Mutational analysis of a minibinder against DNA repair protein RadC

The target is DNA repair protein RadC from Bacillales, possibly a single domain of it.

Target sequence: MKICIYVRYICLYLNTKNQVLHKQTIFIGSLNASIVHPREVFKEAFRRSAASIICIHNHPSGDPTPSREDIEVTKRLVECGRIIGIDILDHLIIGEKKFISLKEKGYL

Starting binder sequence: DNLSALEIDLYDLFLLLFRKVKDFRKNGKVTFGEDEEEEEEEDDEENFIIILAYLKRAASVIKGKPKLYKLFIKAYKKVENEQ

In silico complex, binder last:
């Protein structure tokens, strides 16, 4: 089931009790570049008055191993969140019947 | 002179937040982008207070980081000079 031929990047926006306020698709497109911009992730967080965010995206290949770009953008999101006061709790990468948590792997 | 990717991202976020403060001062509304025509206006004052809280947190955190503080002030001044 590596059926999705597009990358779908989704953010869950949470309140202080870790309840989901809103789910937002940030990006749908090809995998050829890291085009998730922190501006778009945080713009929605500001709109929803979120306390924290969980980022989720798939790899069409079915292999959830993070790319260098995945790791780099995650680190930037985390640092932006630390400064603004909206924590990035995790980034999940979805593959075929498996996933990787970047928090569990020590990237955040 | 050259900004890191992080510094560019933060500058964009500061601009976004300062623009919302300016918009509220001009017309009493806090809107975030695409559909600014007909918006629900409930809690605009509460949303404005929350935007200020994000800015206050950022200012507090970056006090000891001169380059980021300069970007913060630059973003403020840029937005104040916009029409």
């Amino acid at each position: 089931m590596k059926i999705c031929i597009y990358v779908r990047y989704i953010c869950l926006y949470l309140n202080t009790k870790n309840q989901v306020l809103h789910k937002q698709t940030i990006f749908i497109g090809s995998l050829n570049a890291s085009i998730v911009h922190p501006r778009e992730v945080f713009k929605e967080a500001f709109r929803r008055s979120a306390a924290s965010i969980i980022c989720i995206h798939n790899h069409p290949s079915g292999d959830p191993t993070p790319s260098r770009e995945d790791i780099e953008v995650t680190k930037r999101l985390v640092e932006c969140g630390r400064i603004i006061g909206i924590d990035i709790l995790d980034h999940l990468i979805i593959g075929e019947k498996k996933f990787i948590s970047l928090k569990e792997k020590g990237y955040l | 002179d050259n900004l890191s990717a992080l510094e560019i991202d933060l500058y964009d976020l500061f601009l976004l937040l300062f623009r919302k403060v300016k918009d509220f001062r001009k017309n009493g509304k806090v809107t975030f982008g695409e559909d600014e025509e007909e918006e629900e206006e409930e809690d605009d004052e509460e949303n404005f207070i929350i935007i200020l809280a994000y800015l206050k947190r950022a200012a507090s955190v970056i006090k000891g980081k001169p380059k980021l503080y300069k970007l913060f002030i630059k973003a403020y001044k840029k937005v104040e000079n916009e029409q």

All structures and binding outcomes described here are computational predictions, and none has been tested experimentally.

(1) Y54L and L68R together are predicted to destabilize the complex severely. In the starting binder, Tyr54 on helix 2 rests against target Phe46, Ile84 and Ile86 and hydrogen-bonds to the backbone of target Ala50, while Leu68 on helix 3 only grazes target Ile83. The variant cannot be placed reliably on the target. Either the loss of the ring or the new charge near a nonpolar surface could be responsible. The starting design remains the parent.

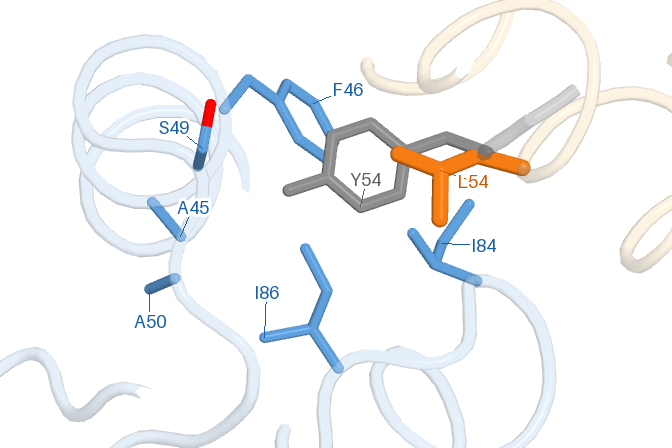
Y54L is shown with the old side chain in gray, the new one in orange and target residues, including Phe46, Ala50, Ile84 and Ile86, in blue. Dashes in these pictures mark polar contacts in a single prediction; the description keeps to bonds found in a majority of the models.

(2) The K65L variant is predicted to bind worse and is discarded. Binder Lys65 lies in a loop and has no persistent target contact in the parent, yet with leucine there, no dependable binding mode emerges. The contacts do not explain this result.

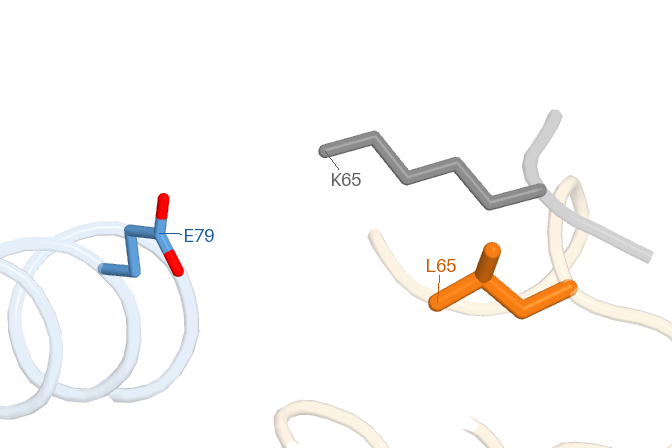
K65L is shown with target Glu79.

(3) With Y54V, the modelled interface deteriorates, and tyrosine is retained. Binder Val54 still touches target Phe46 and Ile84 but gives up Ile86 and the hydrogen bond to Ala50. Binder Leu13 also loses target Phe46, and binder Ile50 loses target Ser49. A short, branched side chain probably lacks the reach to cover this part of the target.

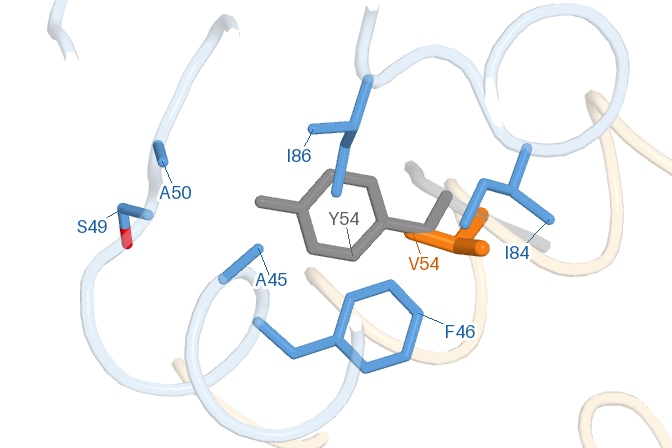
Y54V is shown among target Ala45, Phe46, Ser49, Ala50, Ile84 and Ile86.

(4) Combining F32G with A58M is predicted to be damaging. In the parent, loop residue Phe32 lies against target Lys43, Phe46 and Arg47, and Ala58 on helix 2 sits at the edge of contact with target Ile83 and Ile84. The variant has no well-defined position on the target. Glycine removes a broad aromatic surface and methionine may crowd a tight space, but their effects cannot be separated. Neither is kept.

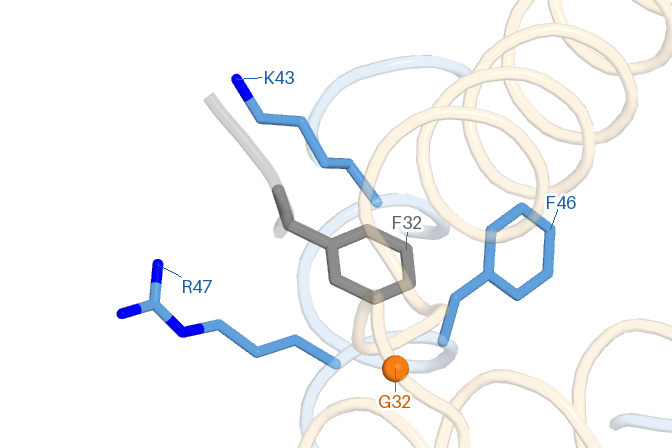
F32G is shown with target Lys43, Phe46 and Arg47, the variant superimposed on the parent's pose.

(5) L13I is predicted to stabilize the complex. Binder Leu13, on helix 1, contacts target Arg39, Phe42, Phe46 and Cys80; isoleucine keeps the last three and exchanges Arg39 for Ile84. The two side chains are the same size, so branching nearer the backbone may simply fit this hydrophobic patch better. Elsewhere, binder Leu6 gains target Arg76, while binder Ile50 leaves target Ser49 and binder Tyr54 loses its hydrogen bond to target Ala50. This variant becomes the parent.

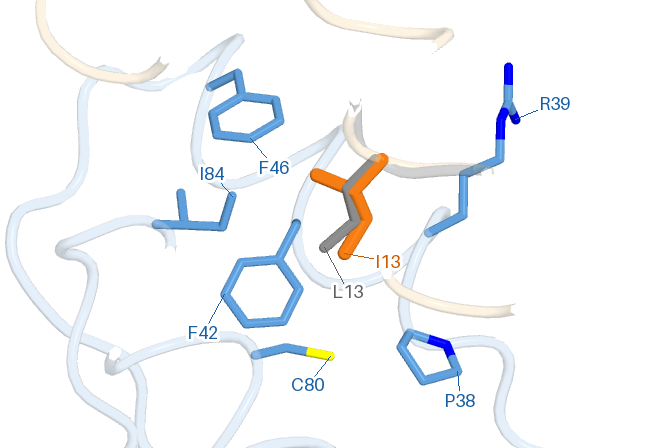
L13I is shown among target Pro38, Arg39, Phe42, Phe46, Cys80 and Ile84.

(6) The variant carrying F48Y and Y54R, both on helix 2, is predicted to bind much better. Binder position 48 makes no lasting target contact with either side chain. Binder Arg54 keeps the packing against target Phe46 and Ile86, drops Ile84, and hydrogen-bonds to the backbone of target Ala50 and Gly85. Arginine plausibly suits this site because its long stem covers nonpolar surface while its tip reaches carbonyl groups in the target's loops. The contacts point toward Y54R, although neither mutation is tested alone. Both are carried forward.

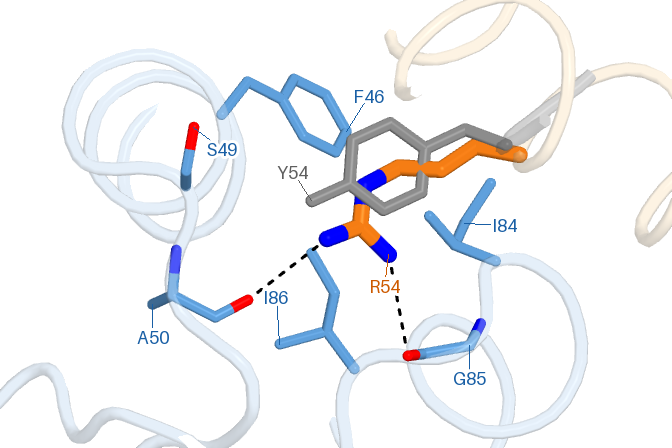
Y54R is shown among target Phe46, Ser49, Ala50, Ile84, Gly85 and Ile86.

(7) K20L with V61S is predicted to be tolerated, with no clear gain. On binder helix 1, Leu20 reaches target Phe46, whereas Lys20 has no regular partner. On helix 2, Ser61 touches target Ile83 as valine does and adds a hydrogen bond to its backbone. Binder Ala58 also forms a main-chain hydrogen bond with that residue, and binder Ile13 trades target Arg39, which it touches in the current parent, for Pro38. The mutations may be individually neutral or may cancel. The parent is unchanged.

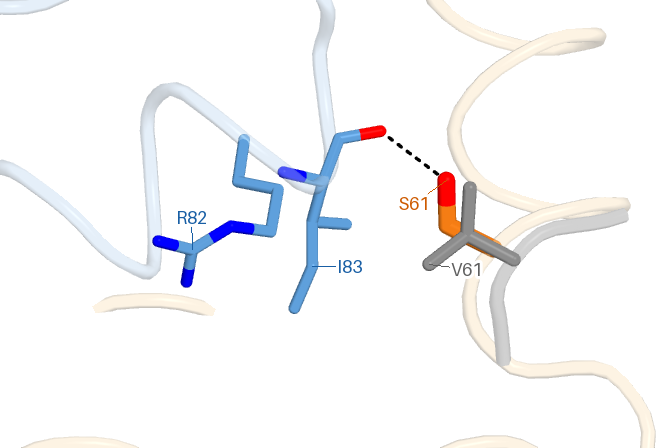
V61S is shown beside target Arg82 and Ile83.

(8) L10F is predicted to be highly damaging and is rejected. Binder Leu10, on helix 1, sits against target Cys80 and Ile83. Phenylalanine keeps both and adds target Glu79, while binder Ile13 loses target Arg39. These modest changes do not account for so large a penalty, though the rigid ring may be too bulky to fit comfortably between the helices.

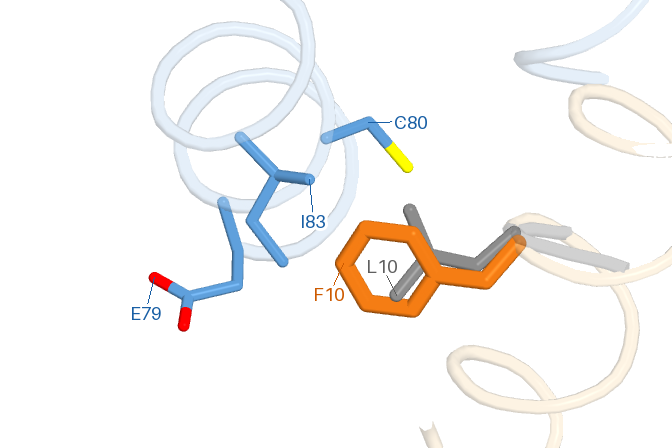
L10F is shown with target Glu79, Cys80 and Ile83.

(9) E46G leaves the modelled interface essentially unchanged. Binder position 46 is on helix 2, and neither glutamate nor glycine engages the target consistently. Glycine often weakens a helix, but no such cost is apparent here. The mutation is not adopted.

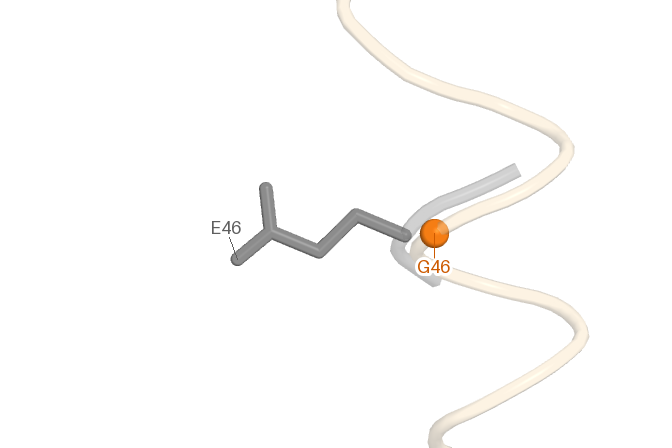
E46G is shown with no target residue near enough to be drawn.

(10) The modelled interface deteriorates sharply with I62K, and the parent stands. Binder Ile62, on helix 2, contacts target Ile83, whereas lysine finds no stable partner and the binder shifts on the target. Binder Leu6 moves from target Arg76 to Cys80, and binder Ile13 from target Cys80 to Pro38. Target Phe46 loses binder Phe32 and gains a hydrogen bond from binder Asn47 to its backbone. The nonpolar contact at position 62 thus appears to help hold the whole binder in register.

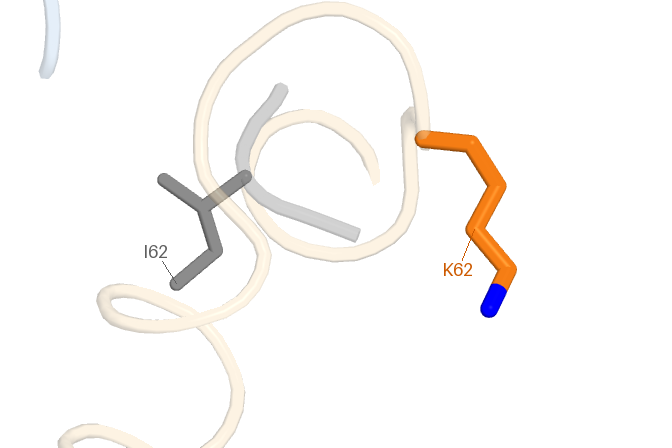
I62K is shown with the parent superimposed on the variant's pose and no target residue within drawing range.

(11) E38L together with R57K is predicted to destabilize the complex. Binder loop position 38 has no sustained target contact before or after. On helix 2, binder Arg57 hydrogen-bonds to the backbone of target Arg82 and lies against target Ile84 and Gly85. Lysine retains only Gly85, although binder Ala58 gains target Ile83. Loss of the broad guanidinium group is the likelier cause, but E38L cannot be excluded. Both mutations are dropped.

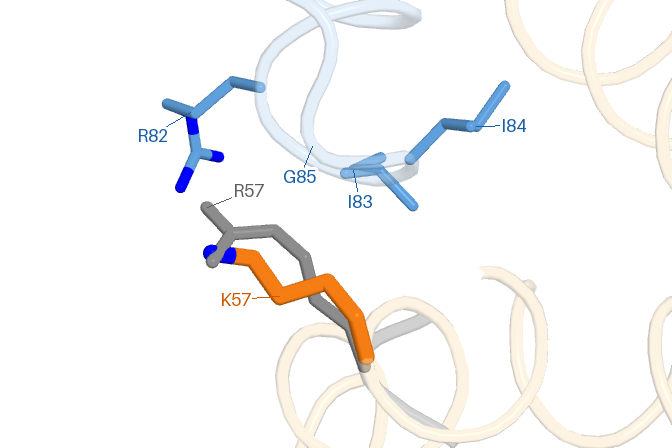
R57K is shown with target Arg82, Ile83, Ile84 and Gly85.

(12) A5T is predicted to be neutral. Alanine and threonine at this site on binder helix 1 both touch target Arg76, and the added hydroxyl and methyl groups find no further partner. The parent keeps alanine.

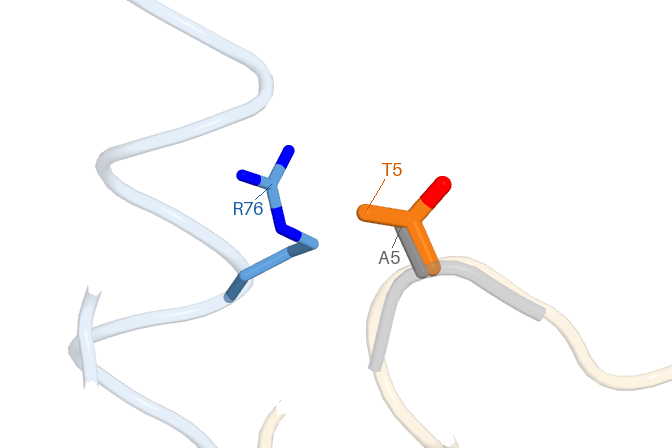
A5T is shown beside target Arg76.

(13) With D12P, the design is predicted to bind worse, so aspartate stays. Binder position 12 touches target Arg39 in both cases, and the changes lie elsewhere. Binder Ala5 and Leu6 separate from target Arg76, and a salt bridge that the current parent makes between its Lys65 and target Glu79 breaks. Binder Leu6 gains target Ile83, and binder Ile13 gains target Pro38. Proline cannot donate a backbone hydrogen bond and probably distorts helix 1.

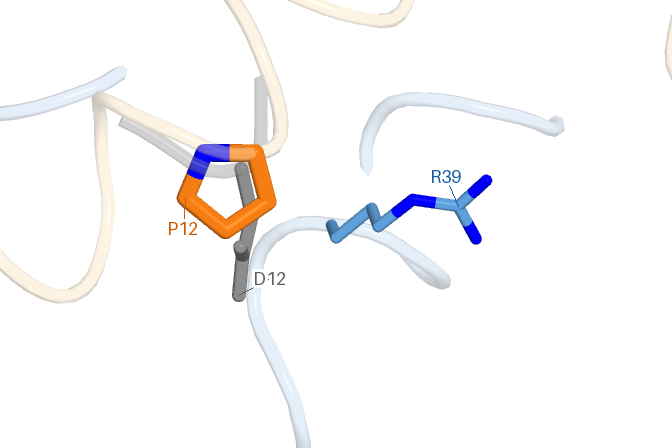
D12P is shown beside target Arg39.

(14) L17F is predicted to destabilize the complex strongly and is not retained. Binder Leu17, on helix 1, contacts target Phe46, and phenylalanine extends this contact to target Ile84. However, binder Ile13 and Leu16 both lose their hold on target Phe46. The larger ring seems to gain its own contact by displacing its neighbors.

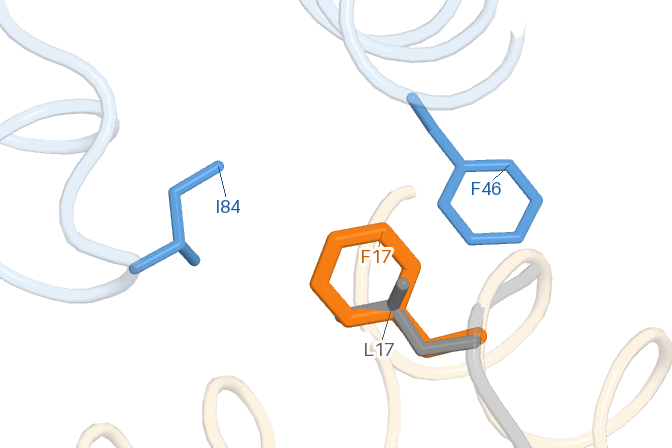
L17F is shown with target Phe46 and Ile84.

(15) E36Q is predicted to be tolerated, without benefit. Binder Glu36, in a loop, forms a salt bridge with target Arg47, which the neutral glutamine only brushes. This ion pair apparently contributes little, as is common for charges on flexible, solvated loops. The parent is kept.

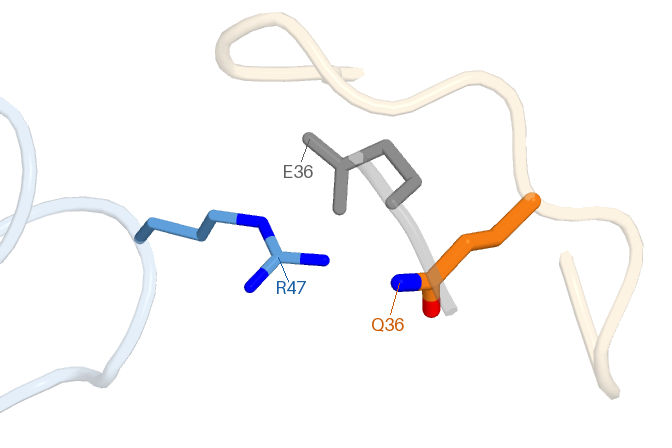
E36Q is shown with target Arg47, the parent superimposed on the variant's pose.

(16) The R19Y variant is predicted to bind about as well as the parent and does not replace it. Neither side chain at this site on binder helix 1 maintains a target contact. Binder Ile13 loses target Arg39 at no evident cost, suggesting that this contact is dispensable.

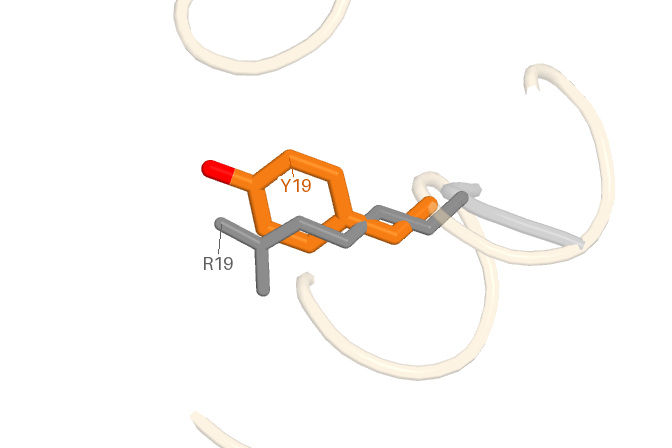
R19Y is shown without target residues, none being close enough to draw.

(17) Pairing L10F with R57K is predicted to be severely damaging. In the parent, Leu10 meets target Cys80 and Ile83, and Arg57 meets target Arg82, Ile84 and Gly85. The variant yields no trustworthy arrangement from which to read new contacts. The result agrees with variants 8 and 11, and L10F alone could account for a large loss. Neither mutation is carried forward.

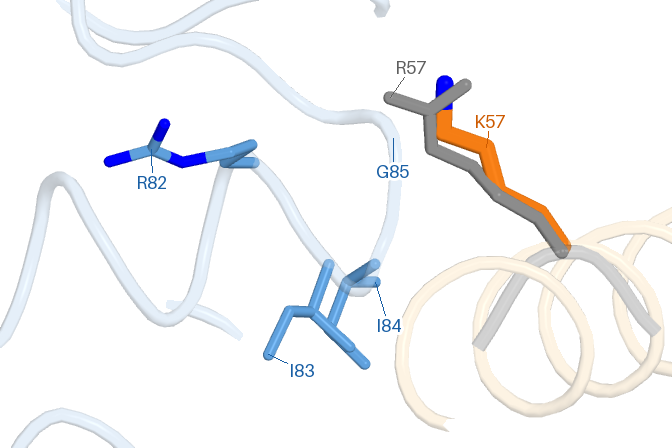
R57K is shown alongside target Arg82, Ile83, Ile84 and Gly85.

(18) K20L on its own is predicted to be advantageous and is adopted. Where binder Lys20 has no consistent contact, Leu20 packs against target Phe46, probably extending the nonpolar face of helix 1 around that ring. Binder Phe14 and Ala58 both gain target Ile83, while binder Ile13 loses target Arg39. Because variant 7 has the same parent, the comparison suggests that V61S cancels this benefit despite its added hydrogen bond.

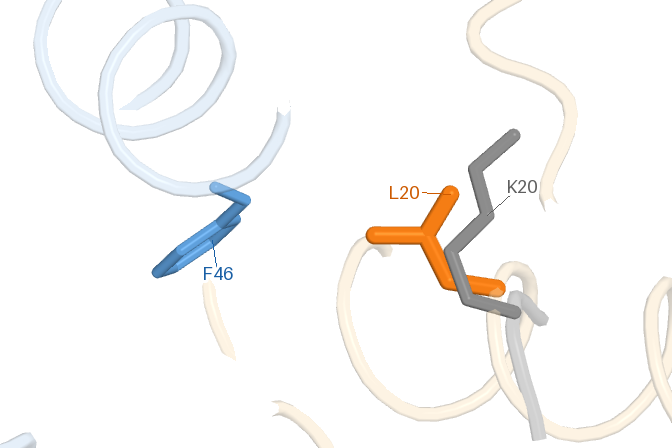
K20L is shown beside target Phe46.

Variant 18 is the best design overall. It carries L13I, K20L, F48Y and Y54R, has a confidently modelled interface, and is predicted to bind much better than the starting design.

Final binder sequence: DNLSALEIDLYDIFLLLFRLVKDFRKNGKVTFGEDEEEEEEEDDEENYIIILARLKRAASVIKGKPKLYKLFIKAYKKVENEQ

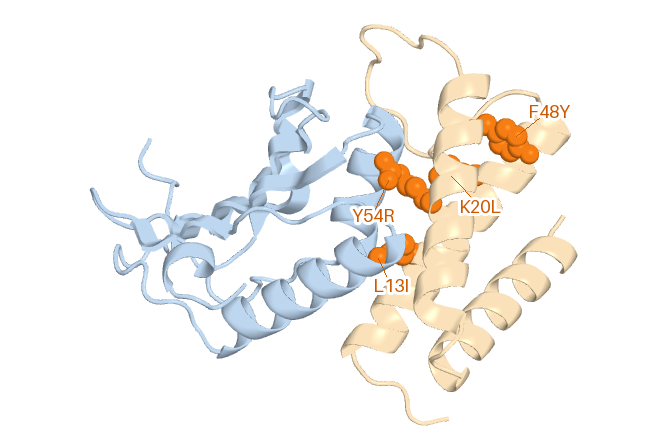
The whole final complex is shown with the target in pale blue, the binder in pale orange and the side chains that differ from the start as orange spheres.

The predictions favor a binder that covers two neighboring hydrophobic areas of RadC with closely fitting, mostly aliphatic side chains. Target Phe46 is surrounded by binder Ile13, Leu16, Leu17 and Leu20, together with the loop aromatic Phe32, and Ile13 also reaches target Phe42, Cys80 and Ile84. Target Ile83 is covered by binder Leu10, Phe14, Ala58, Val61 and Ile62. Shape appears to matter more than bulk, since isoleucine is preferred to leucine at binder position 13 and leucine is strongly preferred to phenylalanine at positions 10 and 17.

At the edge of this surface, the predictions favor long side chains that both pack and donate hydrogen bonds to the target backbone: binder Arg54 to target Ala50 and Gly85, and binder Arg57 to target Arg82. The evidence for both arginines comes from paired mutations. Binder Asp9 and Lys65 form salt bridges with target Arg76 and Glu79, respectively, although the value of those bridges is not isolated. The substitutions tried at binder positions 5, 19, 36 and 46 make little difference.

The binder changes that the predictions disfavor are phenylalanine at position 10 or 17, lysine at 62, a short nonpolar residue at 54, proline at 12 within helix 1, and leucine at 65. Less directly, they also argue against serine at 61, lysine at 57, and removing the ring at 32 while enlarging 58.